# Substitutions in a minibinder against a Lacticaseibacillus UspA domain

The target was a UspA domain-containing protein from Lacticaseibacillus.

Target sequence: MAKVASFPGTSIQPVRHIMVGVEPTDTTQLGLQLAVARALTEHATLTLAMVMEPYDVSVYVRMNTQLLDRARTGMRHRLHTYARLARKAGVTTVTTFFAEGMPGDVLVNEAIPQVKPDLLIVGAETKVGAHRHFGSQVAYVVRYAPCTVTVAR

Starting minibinder: MKVTTDDDGDVYVEIDLKALGKPREYYLTFIAPKGFRLDEVAIIGSGDDRRLLVRFRSPSGEVKDYEINLR

Structure prediction before any mutation:
């Protein structure tokens, strides 16, 4: 598909590796959609990062080892589903990152140092997604990430 | 380590880093290039230089490696 002409003479480094923070909702989340589109356009590696926050599961689940393990497995399964769909959309190199912890802390202090992305994409999702992990966590990521951050809203 | 193949034939290698010394649940998944198979998974190096190697290989012998520092 033909593209609109770009600005000539840029010395800005091309994006080679995109990481996107994803939520266990569905594929319509704007961050994921934007990341896939950018990876296709840039021919970049895409890493899908999901962070399981301890307080996103009930106290009942947290206190039961078998239920907690099932929740972990379910989250990873959703993450792998997103990865399959990104591959089907044409992204040639896809990896995933899953960890437990506070999303902003994990992304900045564990995921970025391990993955070394050129660009991090995160959603600025509100309560509409029924998840409270983006307000202060997104602010932390924007403030402290050692790479370019795009907030999809 | 869990190795799976999806409906499109893509090979996924999921590595549980807690089993390799991370203090909490921490997983990385690598997806082989189309047509590649998993060739080798190894821990190489020692001490602070320990790395995880995940190697995929094509039928023609082409190699794709991922290396992850374990500390």
């Amino acid at each position: 598909m033909a593209k609109v002409a770009s600005f000539p003479g840029t010395s800005i480094q091309p994006v080679r590796h995109i990481m996107v923070g994803v939520e266990p909702t569905d594929t319509t989340q704007l961050g994921l959609q934007l990341a896939v589109a950018r990876a296709l356009t840039e021919h970049a590696t895409l890493t899908l990062a999901m962070v399981m926050e301890p307080y996103d599961v009930s106290v009942y689940v947290r206190m039961n080892t078998q239920l907690l393990d099932r929740a972990r497995t379910g989250m990873r399964h959703r993450l792998h589903t997103y990865a399959r769909l990104a591959r089907k959309a044409g992204v040639t190199t896809v990896t995933t990152f899953f960890a437990e912890g506070m999303p902003g802390d994990v992304l900045v202090n564990e995921a970025i140092p391990q993955v070394k992305p050129d660009l991090l994409i995160v959603g600025a999702e509100t309560k509409v997604g029924a998840h409270r992990h983006f307000g202060s966590q997104v602010a932390y990521v924007v403030r402290y990430a050692p790479c370019t951050v795009t907030v999809a809203r | 380590m869990k190795v799976t193949t999806d409906d499109d034939g893509d090979v996924y290698v999921e590595i549980d880093l807690k089993a390799l010394g991370k203090p909490r649940e921490y997983y990385l998944t690598f997806i082989a290039p189309k047509g590649f198979r998993l060739d080798e998974v190894a821990i190489i190096g020692s001490g602070d230089d320990r790395r995880l190697l995940v190697r995929f290989r094509s039928p023609s012998g082409e190699v794709k490696d991922y290396e992850i520092n374990l500390r």

All structures and effects on binding described here came from computation rather than measurement.

## The pairing strand and its surroundings

The first candidate carried Y27V and was expected to be a much weaker binder than the parent sequence, meaning the best design so far. In the binder's third strand, Y27 had paired its backbone with target F98 while its ring lay against target R76 and F98. Valine kept the pairing but lost the F98 packing, probably for lack of reach. Binder E25 also lost its salt bridge to target R72.

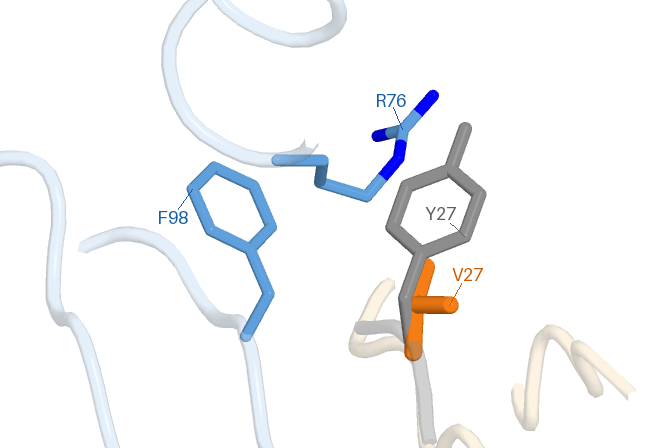
Y27V beside target R76 and F98, with the old side chain gray, the new one orange and target residues blue. The close-ups each come from a single predicted structure, whose polar contacts are dashed; only those that persist from model to model count as bonds in the text.

With E14D, in the second strand, a weaker binder was expected. Glutamate had formed a salt bridge with target R76 and rested against target H80. Aspartate, one methylene shorter, kept only the bridge, suggesting that length mattered as well as charge.

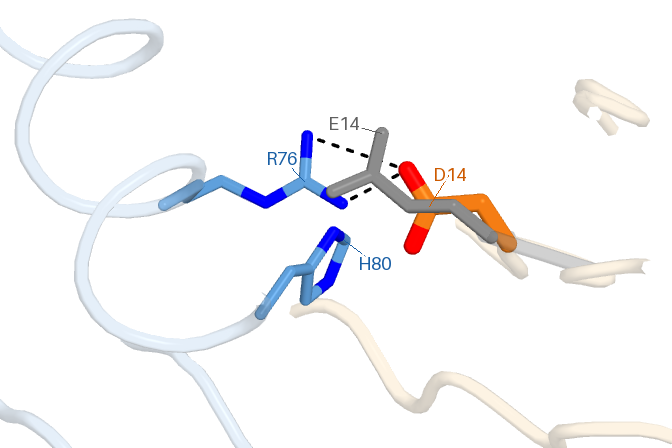
E14D with target R76 and H80.

L28N, in the third strand, left the expected binding about the same. Leucine had packed against target F97, whereas asparagine only grazed target T96, F97 and Q114. A new contact between binder F30 and target T95 may have compensated. The substitution was not kept.

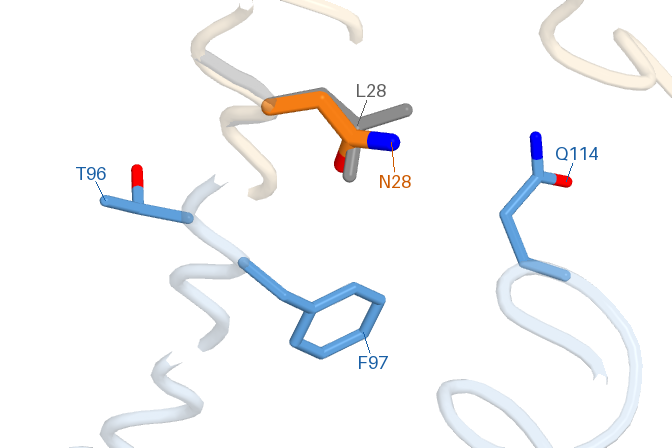
L28N near target T96, F97 and Q114.

The loop substitution K34L was expected to give a weaker binder. Leucine removed a positive charge from beside target R87 but scarcely touched that arginine. Elsewhere, binder E25 lost its contacts with target R72 and its backbone hydrogen bond to target E100, which may have outweighed any relief of repulsion.

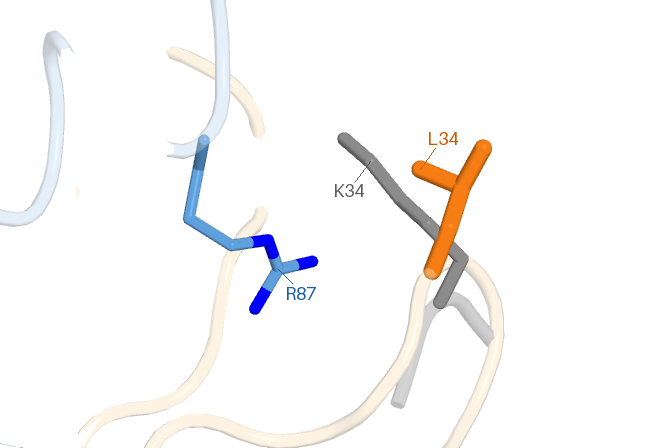
K34L beside target R87.

The candidate with T29N, in the third strand, was expected to be a far weaker binder. Threonine had packed against and hydrogen-bonded to target H80 and T96, and paired with the T96 backbone. The new complex could not be modelled reliably, so asparagine's contacts were unknown. Threonine's hydroxyl and strand-favoring branched shape plausibly both mattered.

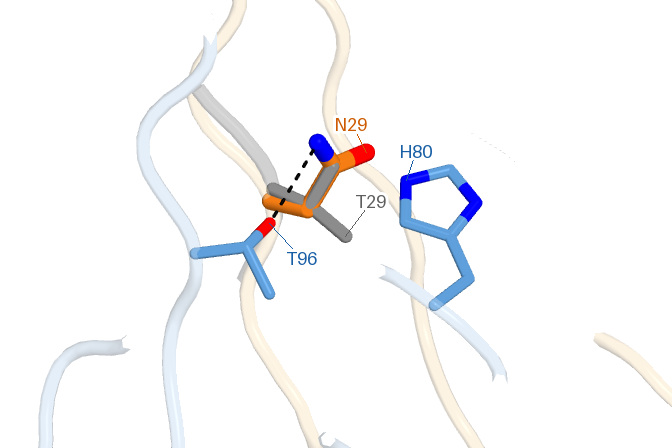
T29N with target H80 and T96.

## The start of the third strand and the charged loops

Y26K was expected to make a stronger binder. Tyrosine, at the start of the third strand, had lain against target F97 and E110. Lysine preserved both contacts, reached target A99 and added a salt bridge to E110. A hydrocarbon stem with a positive tip apparently suited this partly nonpolar, partly acidic patch. Y26K entered the parent sequence.

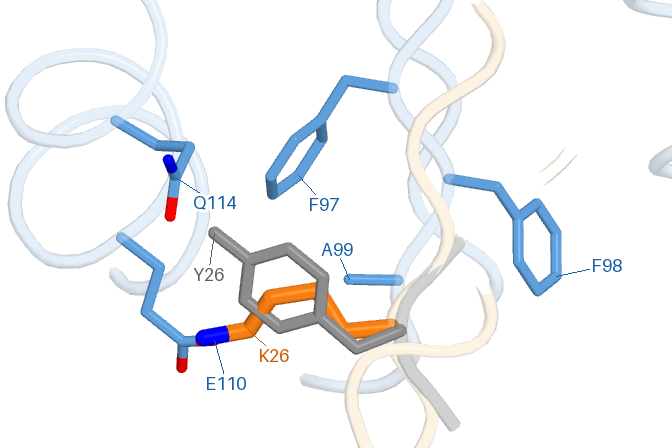
Y26K among target F97, F98, A99, E110 and Q114.

In the adjoining loop, E25K produced a candidate expected to be a much weaker binder. Lysine retained the contacts with target E100 but lost glutamate's packing and salt bridge with target R72. Repulsion between the two positive side chains was a likely contributor.

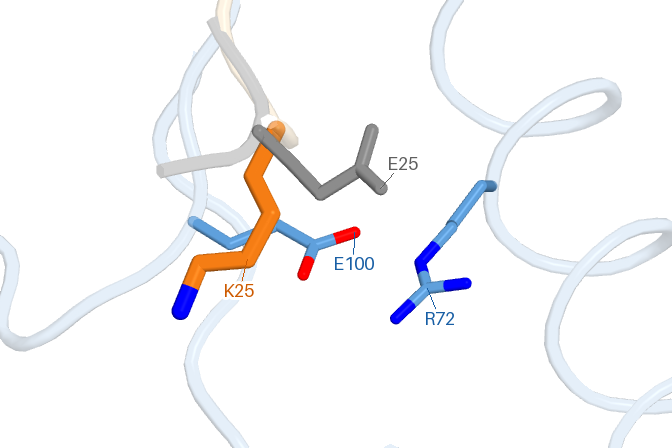
E25K with target R72 and E100.

For K34D, the expectation was a weaker binder. Lysine only brushed target R87 in this parent sequence, and aspartate formed a salt bridge with it. However, R87 lost its hydrogen bond to the backbone of binder A32, so the new pair may have displaced a better arrangement.

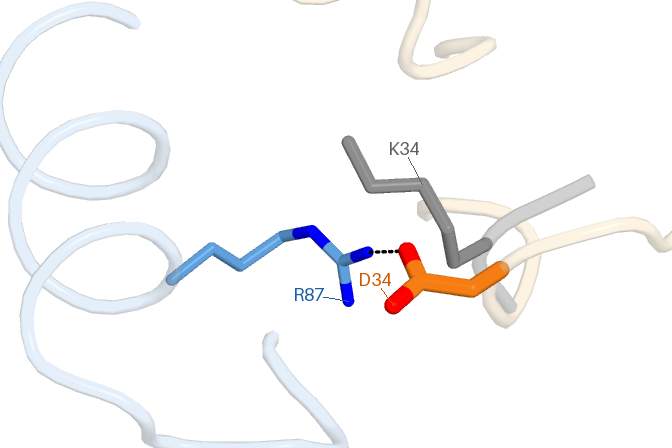
K34D beside target R87.

D7E was expected to bind about as well as the parent sequence and was not carried forward. The loop aspartate had made no lasting target contact, while glutamate packed against target R84 and formed a salt bridge. Binder D8 already paired with R84, perhaps making another acid redundant.

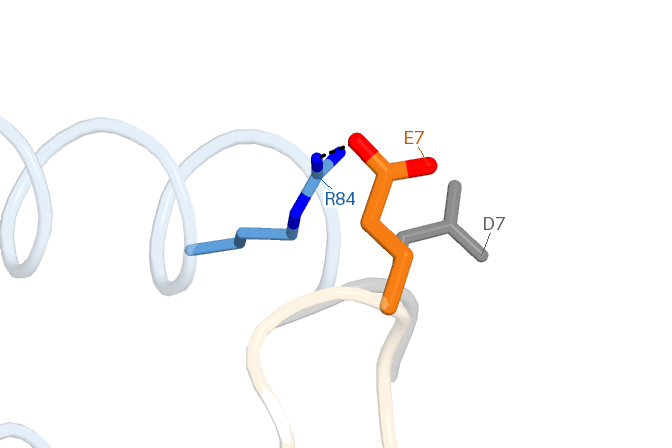
D7E beside target R84.

Another loop substitution, K22E, was expected to yield a stronger binder. Lysine had lacked a steady partner, but glutamate hydrogen-bonded to target Q114. Binder K26 and I68 also gained contacts with Q114, and binder Y66 with target T93. These gains seemingly outweighed placing an acid near target E110, and K22E joined Y26K in the parent sequence.

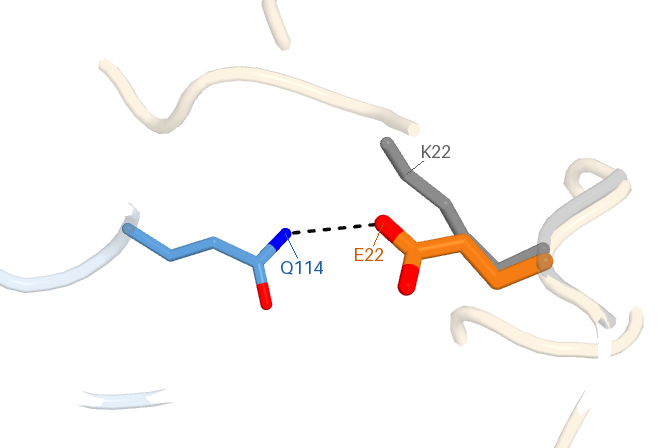
K22E beside target Q114.

## Side chains across the binder's sheet

E14L gave a candidate expected to be a weaker binder. Leucine could not replace glutamate's salt bridge to target R76 and made only glancing contact with R76 and target H80. A nonpolar side chain appeared poorly matched to this polar helix face.

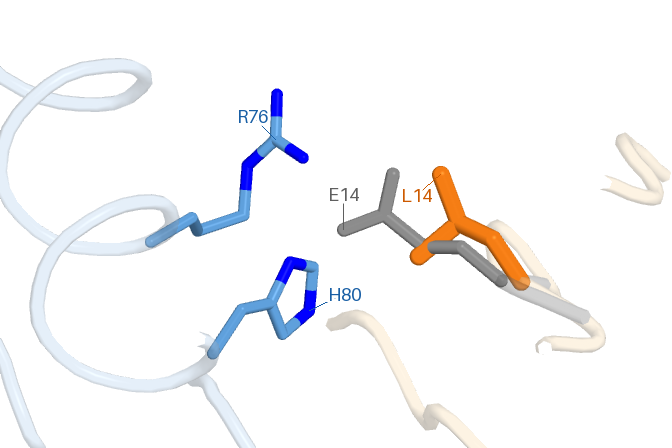
E14L with target R76 and H80.

With K26R, a far weaker binder was expected. Arginine kept the salt bridge to target E110 and the hydrogen bond to target Q114, but lost lysine's packing against target A99. Binder E22 also lost its bond to Q114. The broader guanidinium group may have fitted less well despite its identical charge.

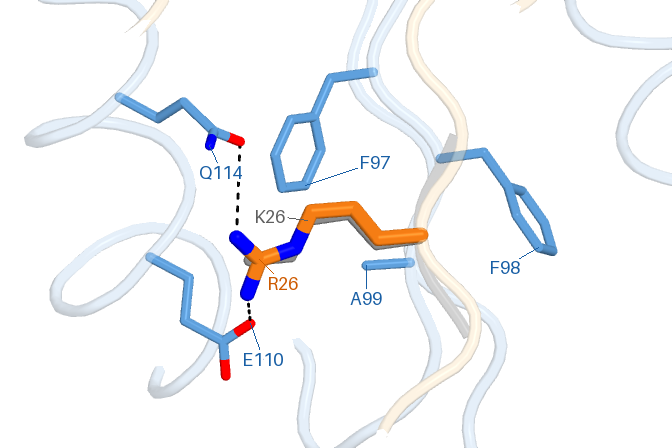
K26R among target F97, F98, A99, E110 and Q114.

I68L, in the sixth strand, was expected to make a weaker binder. Both isomers lay against target Q114, but with leucine the hydrogen bond from binder E22 to Q114 disappeared. Moving the branch point may have disturbed this shared partner.

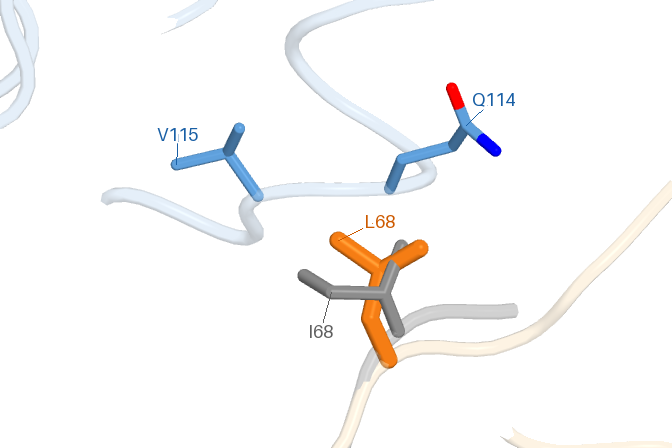
I68L near target Q114 and V115.

The candidate bearing D10T, in the second strand, was expected to be a much weaker binder. Threonine touched and hydrogen-bonded to target R87 but could not reproduce aspartate's salt bridge. The bridge from binder D8 to target K88 also vanished, suggesting that this basic patch favored a negative charge.

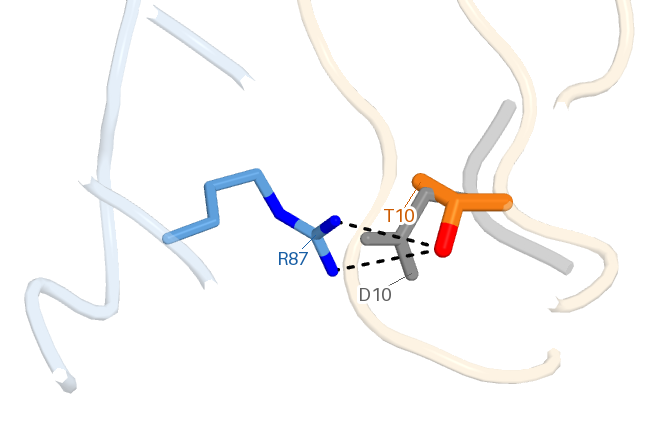
D10T beside target R87.

From L28V, a stronger binder was expected. Valine sat against target F97 just as leucine had, so the contacts did not explain the gain, although valine's general preference for β-strands may have helped. The parent sequence now carried K22E, Y26K and L28V.

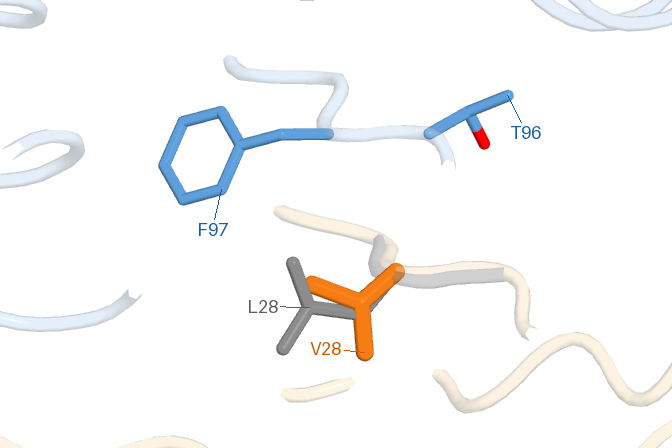
L28V with target T96 and F97.

D10N was expected to give a weaker binder. Asparagine, similar to aspartate in shape but neutral, reduced the salt bridge with target R87 to a hydrogen bond, and binder Y66 lost contact with target T95. As with threonine, the missing charge was the likely cost.

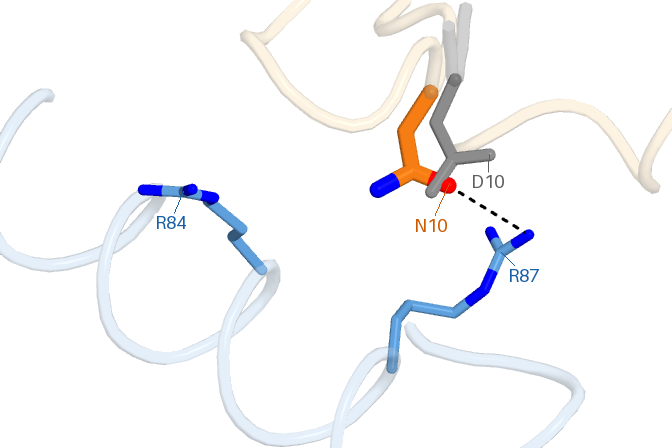
D10N near target R84 and R87.

K26R, now combined with V28, was again expected to make a weaker binder, though by a smaller margin. Arginine packed against target E110 but once more lost target A99, supporting the inference that lysine fitted better. This time binder E25 lost its backbone hydrogen bond to target E100.

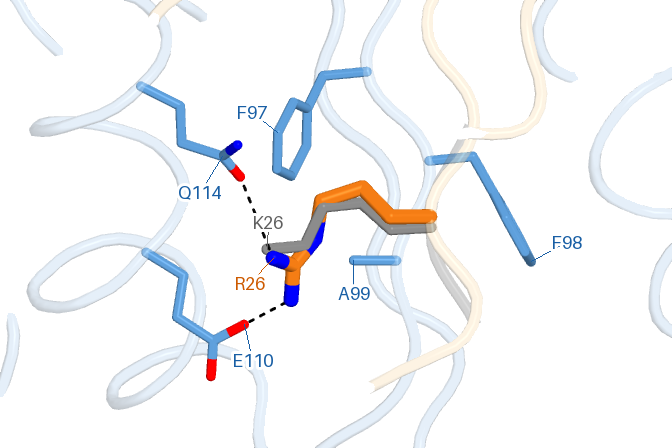
K26R with target F97, F98, A99, E110 and Q114.

## The helix face at target R72 and R76

The E14Q candidate was expected to be a weaker binder. Glutamine matched glutamate's length but lost the salt bridge to target R76 and hardly touched target H80. Together with E14D and E14L, this implied that the position needed both charge and reach.

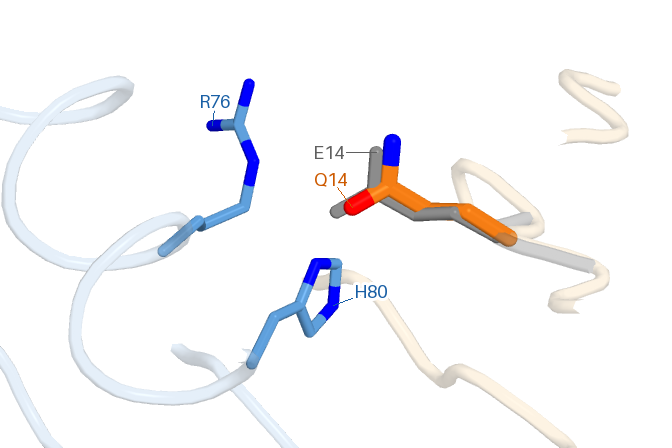
E14Q with target R76 and H80.

E25P left expected binding essentially unchanged and was not adopted. Proline gave up the salt bridge to target R72 and, lacking an amide hydrogen, the backbone bond to target E100, yet it still packed against both. Lysine had lost the R72 packing, so that contact, or proline's stiffening of the loop, may explain the difference.

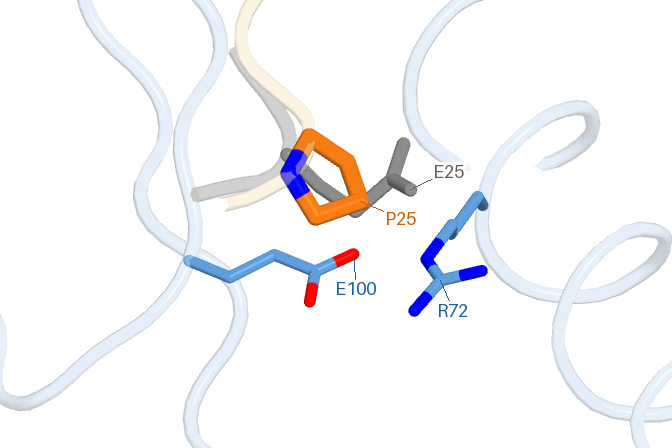
E25P with target R72 and E100.

## What the target wants from a binder

The best design combined K22E, Y26K and L28V. It had a confidently modelled interface and was expected to be a much stronger binder than the starting design.

Final sequence: MKVTTDDDGDVYVEIDLKALGEPREKYVTFIAPKGFRLDEVAIIGSGDDRRLLVRFRSPSGEVKDYEINLR

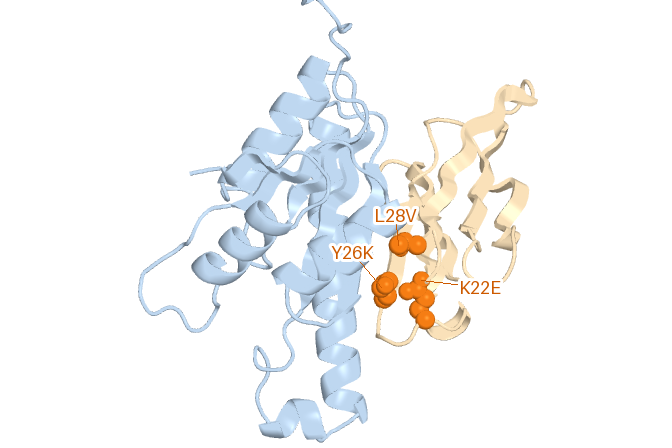
The final complex, with the target pale blue, the binder pale orange and the substituted side chains as orange spheres.

The predictions favored a binder strand paired with the target backbone at T96 and F98. Along that strand they preferred lysine at 26 for target A99 and E110, an aromatic ring at 27 for target R76 and F98, compact valine at 28 for target F97, and threonine at 29 for target H80 and T96.

Around it, they favored acids facing the target's basic helix, with binder D10 meeting target R87 and the longer binder E14 meeting target R76 and H80. Binder position 25 accepted glutamate or proline, while binder E22 and I68 were preferred near target Q114.

The predictions argued against neutralizing binder positions 10 or 14, shortening 14 or 27, and placing lysine at 25, arginine at 26 or asparagine at 29. They also favored leaving binder K34 alone, and an added salt bridge at position 7 or 34 brought no expected gain.